# A nanobody against V-type ATP synthase subunit F

The surface this nanobody covered was made of a helix, a neighboring stretch of strand and the acidic loop between them. It belongs to subunit F of the V-type ATP synthase from a Hydrogenedentes bacterium. All structures and binding effects here were computed, not measured, and they may be mistaken.

Target sequence: MPNVIALTRGQTSLQLSLAGVFVEETQTVDEAEKRLGELLETREARVIIVQEEYRTEFSEWFVERVRRHKGLPLIVYCPAFEEEDSNVDAYLTAVLKPAIGYEIRLE

Starting nanobody: QVQLAESGGGLVQPGGSLRLSCSASGGTGSLVYMGWYRQAPGKQRELVASITDLGIIITNYADSVKGRFTISRDNVEKRVYLEMNNLKPEDTAVYYCNAFFGPRQYWGQGTQVTVSS

Modelled complex:
Amino acid sequence: MPNVIALTRGQTSLQLSLAGVFVEETQTVDEAEKRLGELLETREARVIIVQEEYRTEFSEWFVERVRRHKGLPLIVYCPAFEEEDSNVDAYLTAVLKPAIGYEIRLE
Amino acid sequence: QVQLAESGGGLVQPGGSLRLSCSASGGTGSLVYMGWYRQAPGKQRELVASITDLGIIITNYADSVKGRFTISRDNVEKRVYLEMNNLKPEDTAVYYCNAFFGPRQYWGQGTQVTVSS
């Protein structure tokens, strides 16, 4: 099981794959909800990157479940990267890399 | 329309202290990350400290400021603070506030910190 798993779609999946992140591309919010739920129960991954649009589409009870989750895996929401105004490299470096580095330090 | 407003810069003697503040207004999306960068003349801009709220608070510091600087965050007021103690001439730089609202990065105008006798 990879330490870092992304549940994303479209261009976000492409950008994360190019940066070396393991992506389990999800086609629907229902797929993402089911898979995230499984990963939260098994706790085998250390960081889960989730498409931010899924957060607004998840059922209310599932949003609350995610919010109450304590410990590992660490959940990080990744925004959709629009072409012109997105600063993908800066976002990965400033937001995602420190979160991944935090997970590594915890062992 | 996002605005980052910095304050707290100034002239201080070596060994002194300053507290920088940055407030964020007007943004949409999650304000997960705020940080401080600095740029001295002729140098590249470098990260000084950052604070990320992912349900837990994750802080990161440049090695050169560890033990002397402390970053903190006020989520209610959307403010970030940098407490700078035991300041050295090497800390002289323009300090910039940085934030991400969603995928978009924003910068403040900078505040000058000068450490000199």

Numbering runs sequentially along each chain, with no antibody numbering scheme. Each mutant was built on the current lead, initially the starting nanobody, and compared with it.

## CDR3 and CDR2 on the target's surface

With F100S, the nanobody was predicted to bind far worse. Its Phe100, in CDR3, had rested against the target's helix at Ala90, Tyr91, Ala94 and Val95. With serine, no reliable complex emerged, probably because a small polar side chain cannot cover that hydrophobic face.

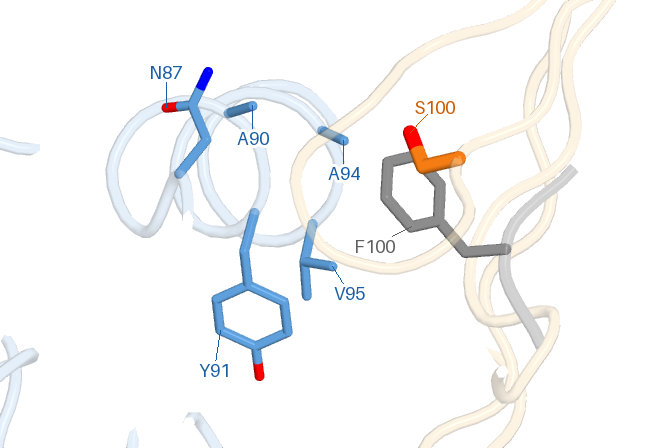
F100S near target Asn87, Ala90, Tyr91, Ala94 and Val95, with the old side chain gray, the new one orange and target residues blue, as in all close-ups. Here and below, any dashes link polar atoms that lie close in one sampled model; the text follows the consensus of the predictions, so the two can differ.

For I56F, binding was expected to stay about level with the current lead. In CDR2, isoleucine had touched the target's Tyr102, whereas phenylalanine met its Leu74 and Ile104. One hydrophobic contact apparently substituted for another, and the lead kept Ile56.

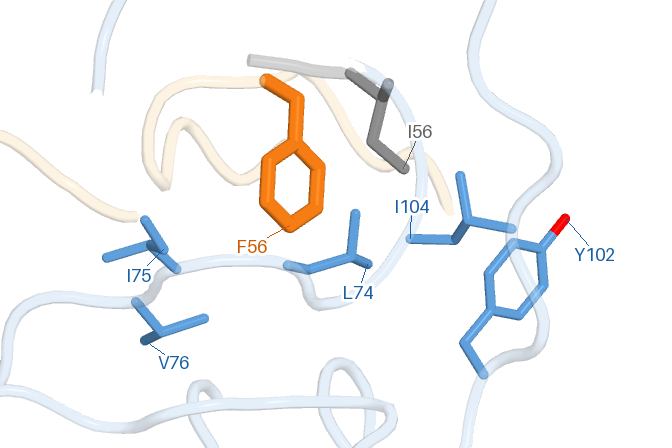
I56F with target Leu74, Ile75, Val76, Tyr102 and Ile104.

The G102K substitution sharply reduced predicted affinity. The binder's Gly102, in CDR3, had only grazed target Pro79 and Tyr91, yet the lysine mutant could not be placed with any certainty. Those faint contacts explain little; the loop may need glycine's small size or backbone freedom.

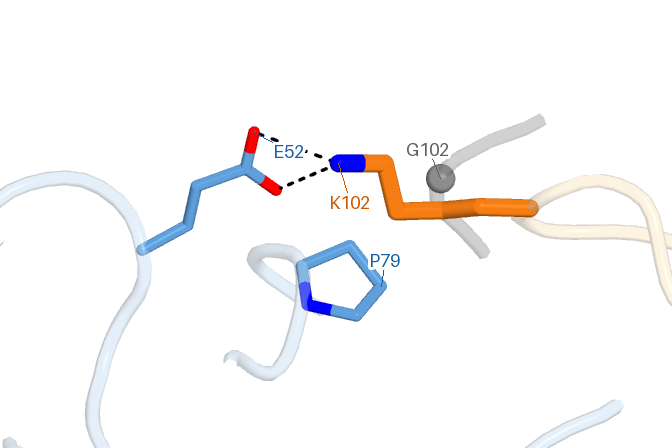
G102K with target Glu52 and Pro79.

Incorporating R104K boosted predicted affinity. The binder's arginine had formed a salt bridge with Asp85 in the target's acidic loop, while lysine paired with both Asp85 and Glu83. Elsewhere, binder Ser30 gained a hydrogen bond to target Glu52, binder Leu54 reached Val95, and binder Gln105 made a backbone hydrogen bond with Asn87. The benefit may thus have been spread across the interface. This mutant became the current lead.

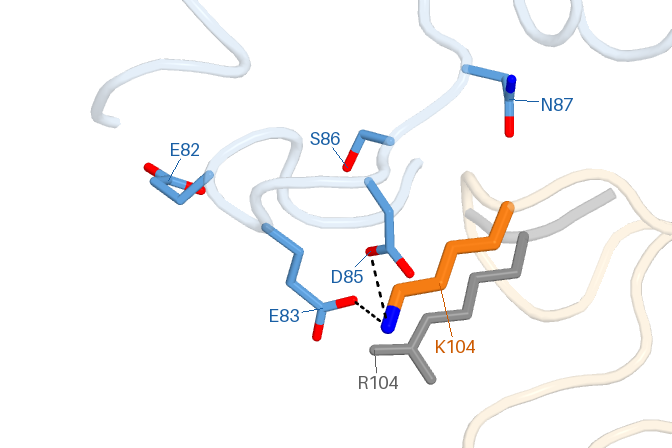
R104K with target Glu82, Glu83, Asp85, Ser86 and Asn87.

When F100G was made, modelled binding was far weaker. Glycine removed the ring that had covered target Ala90, Tyr91, Ala94 and Val95, and no dependable binding mode remained. As with serine, the likely cause was lost hydrophobic burial.

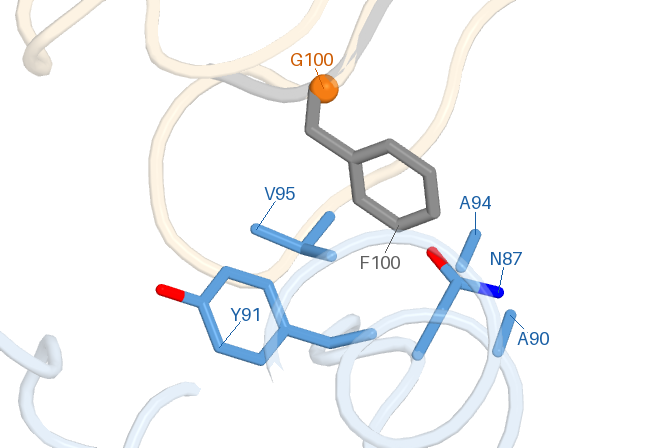
F100G laid onto the earlier design's pose, with target Asn87, Ala90, Tyr91, Ala94 and Val95.

With I58V, binding was expected to increase over the current lead. Both side chains at this CDR2 position touched target Ala99, and the binder's Tyr33 actually lost its contact with Ala94, so the contacts do not explain the gain. The lead now carried I58V+R104K.

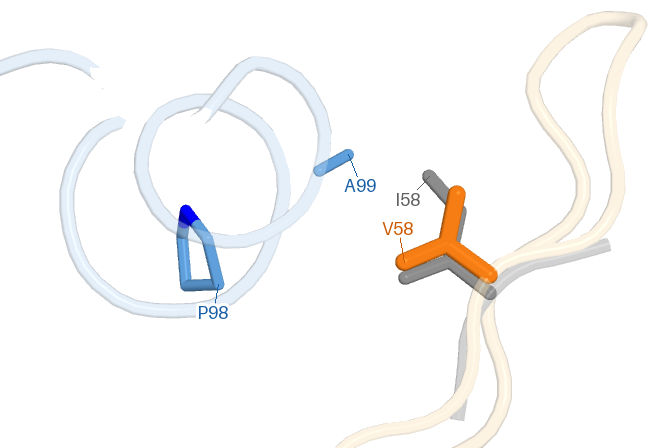
I58V with target Pro98 and Ala99.

## The target's loop, strand and helix

The P103L substitution lowered predicted affinity. In CDR3, Pro103 had nestled against target Pro79, Phe81 and Ser86, with a main-chain hydrogen bond to Asn87. Leucine kept Pro79 and Phe81 and added Asp85 and Tyr91, but lost Ser86 and the hydrogen bond. The binder's neighboring Lys104 also lost its salt bridge to Glu83, suggesting that the loop sat less well.

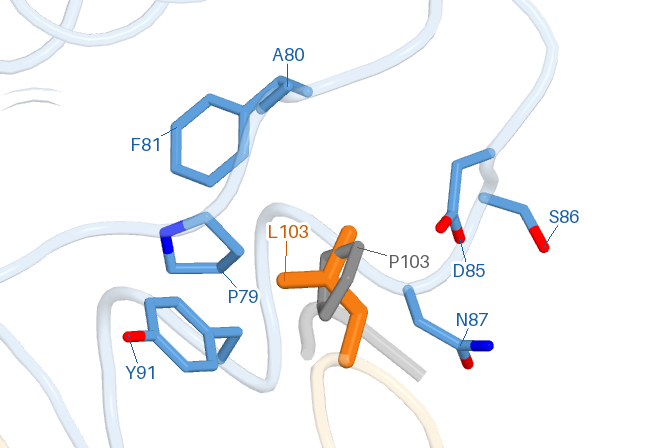
P103L with target Pro79, Ala80, Phe81, Asp85, Ser86, Asn87 and Tyr91.

Introducing L54D cut predicted affinity severely. Leu54, in CDR2, had tucked against target Val76, Val95 and Leu96 while its backbone hydrogen-bonded to that of Tyr77. Aspartate gave no credible complex, plausibly because burying a charge among those nonpolar side chains is costly.

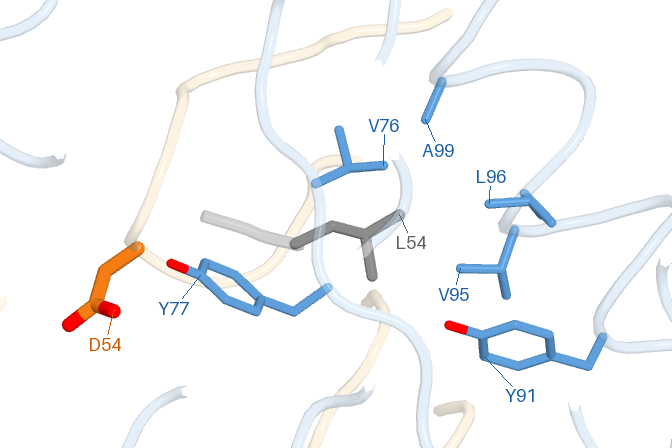
L54D laid onto the earlier design's pose, with target Val76, Tyr77, Tyr91, Val95, Leu96 and Ala99.

With L54F, the nanobody was predicted to bind worse. The ring kept target Val76 and Val95 and reached Ala99, but gave up Leu96 and the backbone bond to Tyr77. Nearby, binder Ile56 moved from target Val76 to Tyr102, and binder Val58 left Ala99. Phenylalanine may have been too bulky to let CDR2 lie against the strand.

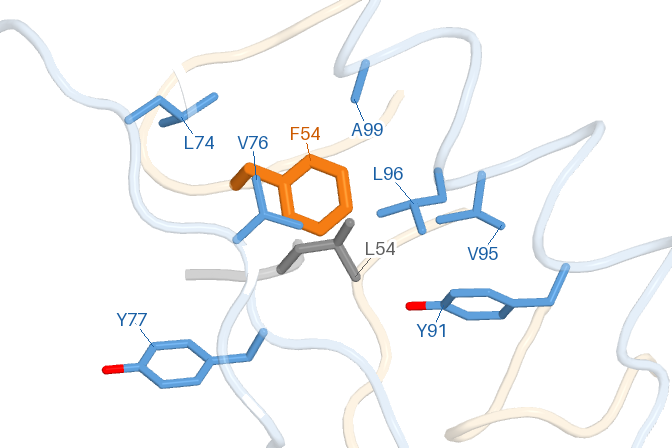
L54F with target Leu74, Val76, Tyr77, Tyr91, Val95, Leu96 and Ala99.

For P103N, binding was expected to fall far below the current lead. Proline's fit against target Pro79, Phe81 and Ser86 gave way to a complex too uncertain to interpret. A small, polar amide probably suited this largely nonpolar spot poorly.

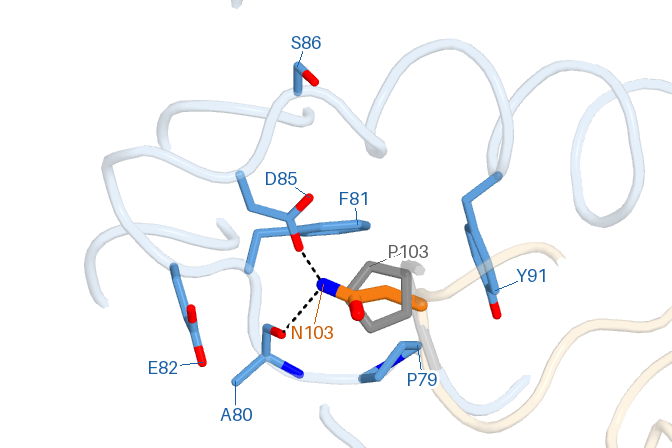
P103N with target Pro79, Ala80, Phe81, Glu82, Asp85, Ser86 and Tyr91.

The F100M substitution reduced computed affinity. Methionine touched target Asn87 and Tyr91 but left Ala90, Ala94 and Val95. Binder Val32 and Tyr33 picked up contacts, while Leu54 lost its backbone bond to target Tyr77. A flexible hydrophobic chain seemed only a partial replacement for the broad, flat ring.

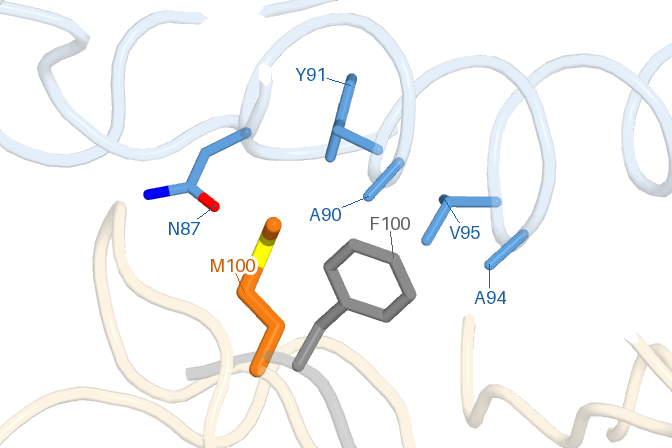
F100M with target Asn87, Ala90, Tyr91, Ala94 and Val95.

Incorporating L54K greatly reduced predicted affinity. Where leucine had fitted among target Val76, Val95 and Leu96, lysine left the binder without a well-defined position. Both signs of charge had now fared badly here, as would be expected of a greasy pocket.

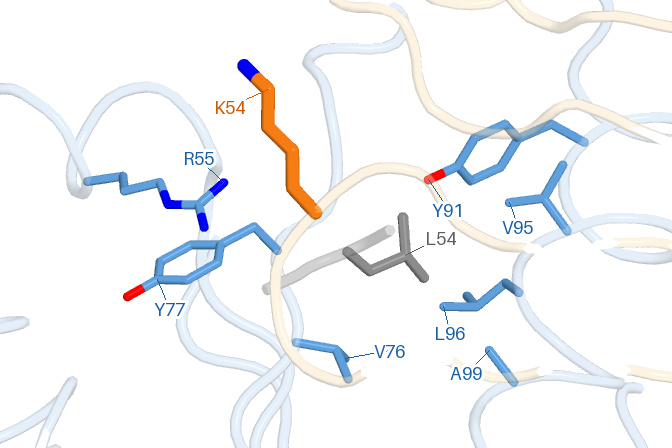
L54K laid onto the earlier design's pose, with target Arg55, Val76, Tyr77, Tyr91, Val95, Leu96 and Ala99.

When P103W was made, the nanobody was predicted to bind far better. Tryptophan retained proline's contacts with target Pro79 and Phe81 and the main-chain bond to Asn87. It left Ser86 but extended to Gln15, Leu16, Cys78, Val88 and Tyr91, and hydrogen-bonded to the backbone of Pro79. The indole appeared to fill a cavity that proline had only bordered, with its NH available as a donor.

Next door, binder Lys104 traded its salt bridges with target Glu83 and Asp85 for one with Glu82. The current lead became I58V+P103W+R104K.

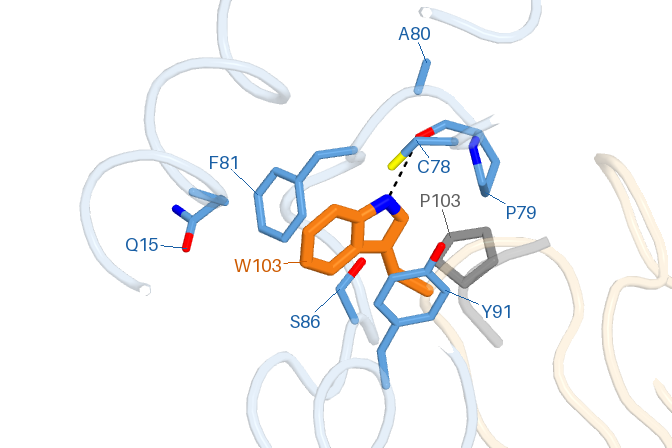
P103W with target Gln15, Cys78, Pro79, Ala80, Phe81, Ser86 and Tyr91.

With the reversion K104R, binding was expected to stay level with the current lead. Arginine, like lysine, formed a salt bridge with target Glu82 and lay against Asp85. Lysine's earlier advantage therefore seemed to depend on its surroundings. It stayed in the lead.

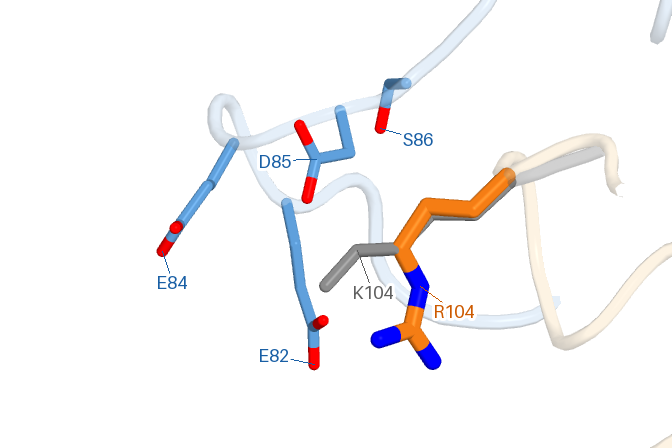
K104R with target Glu82, Glu84, Asp85 and Ser86.

The W103I substitution markedly reduced predicted affinity. Isoleucine still touched target Pro79, Phe81 and Tyr91, and now leaned on Asp85 and Asn87. However, it lost Gln15, Leu16, Cys78, Val88 and tryptophan's hydrogen bonds, and binder Lys104 packed less closely against the acidic loop. Hydrophobic character alone was apparently not enough.

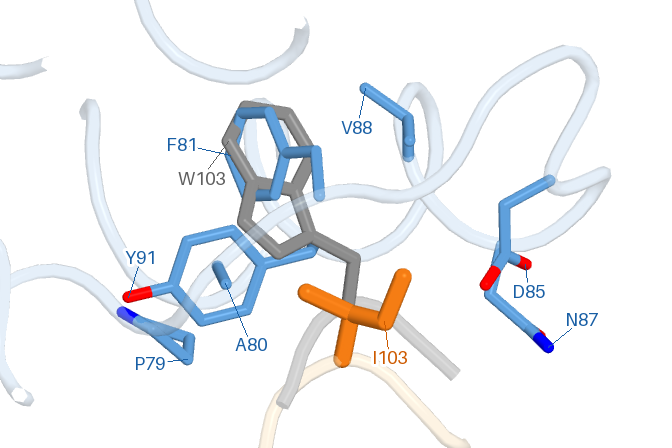
W103I with target Pro79, Ala80, Phe81, Asp85, Asn87, Val88 and Tyr91.

## CDR1 and CDR3 around the helix and loop

Incorporating Y33F left predicted affinity essentially unchanged. In CDR1, phenylalanine rested on target Ala94 and Val95 just as tyrosine had, suggesting that the hydroxyl contributed little. The lead kept Tyr33.

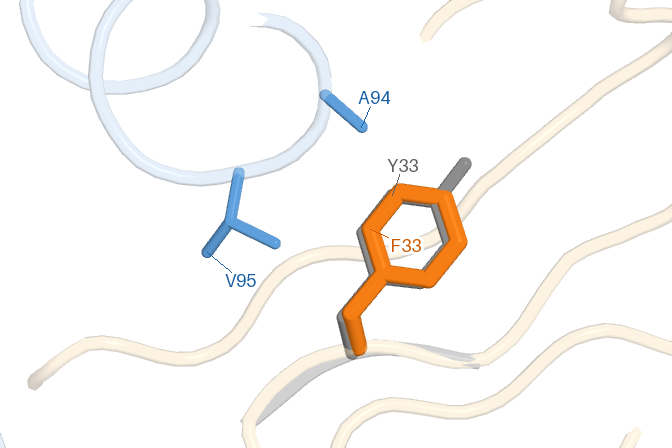
Y33F with target Ala94 and Val95.

With Y33H, the nanobody was predicted to bind about equally well. Histidine also preserved the contacts with target Ala94 and Val95, so a smaller, more polar ring seemed sufficient. The lead again stayed as it was.

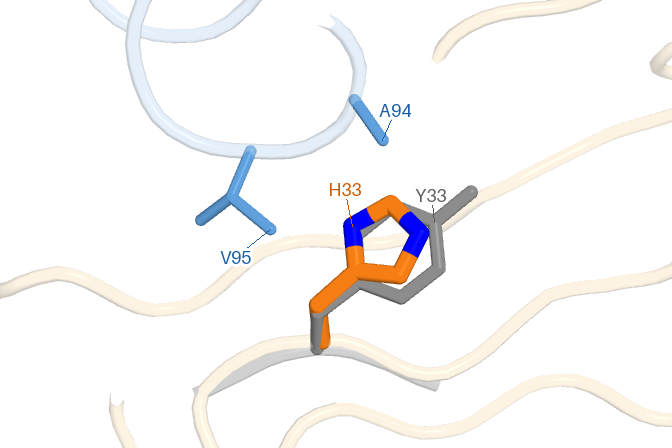
Y33H with target Ala94 and Val95.

For S30F, binding was expected to decrease relative to the current lead. Ser30, in CDR1, had hydrogen-bonded to target Glu52. Phenylalanine could not make that bond and merely brushed Arg55, apparently exchanging a useful polar contact for very little packing.

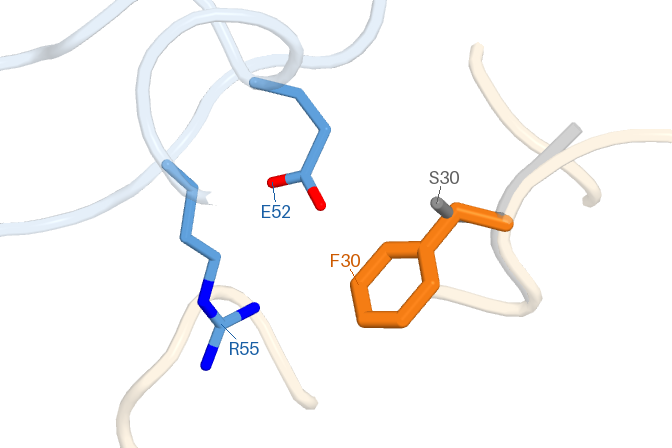
S30F with target Glu52 and Arg55.

The W103F substitution brought a large drop in predicted affinity. Phenylalanine kept target Cys78, Pro79, Phe81, Val88 and Tyr91, along with the main-chain bond to Asn87, and added Ala80 and Ser86. It neither reached Gln15 and Leu16 nor hydrogen-bonded to Pro79, and new contacts from binder Leu54 and Asn60 did not compensate. Tryptophan's reach, its hydrogen bond or both probably mattered; this mutant could not separate them.

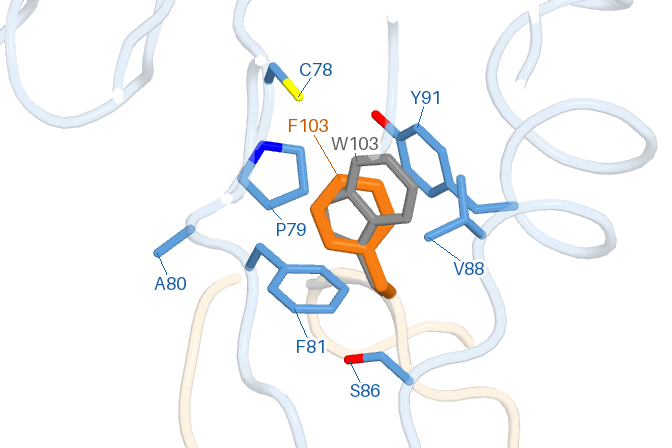
W103F with target Cys78, Pro79, Ala80, Phe81, Ser86, Val88 and Tyr91.

## What this surface asks of a binder

The best design overall was I58V+P103W+R104K, which was predicted to bind far better than the starting nanobody and had a confidently modelled interface.

Final nanobody: QVQLAESGGGLVQPGGSLRLSCSASGGTGSLVYMGWYRQAPGKQRELVASITDLGIIVTNYADSVKGRFTISRDNVEKRVYLEMNNLKPEDTAVYYCNAFFGWKQYWGQGTQVTVSS

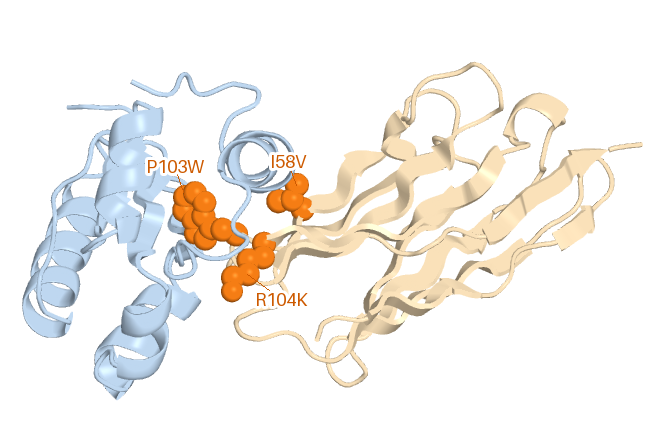
The final complex, with the target pale blue, the binder pale orange and the side chains that differ from the start as orange spheres.

The predictions favored a binder built on three hydrophobic anchors. Position 103 did best with tryptophan, reaching toward target Gln15 and Leu16 and hydrogen-bonding to the Pro79 backbone. Position 100 wanted phenylalanine, laid across the target's helix from Ala90 to Val95. Position 54 wanted leucine, close to target Val95 with its backbone paired to Tyr77.

Around these anchors, the models favored a positive charge at binder position 104 facing the acidic loop, with lysine and arginine comparable once Trp103 was present. They also preferred serine at 30 for its hydrogen bond to target Glu52, and valine over isoleucine at 58. Position 33 accepted each aromatic ring tried, and 56 took isoleucine or phenylalanine.

On the binder, the predictions argued against charge or extra bulk at 54, small or flexible side chains at 100, lysine in place of Gly102 and phenylalanine at 30. At 103, they disfavored every smaller substitute tried for tryptophan, even an aromatic one.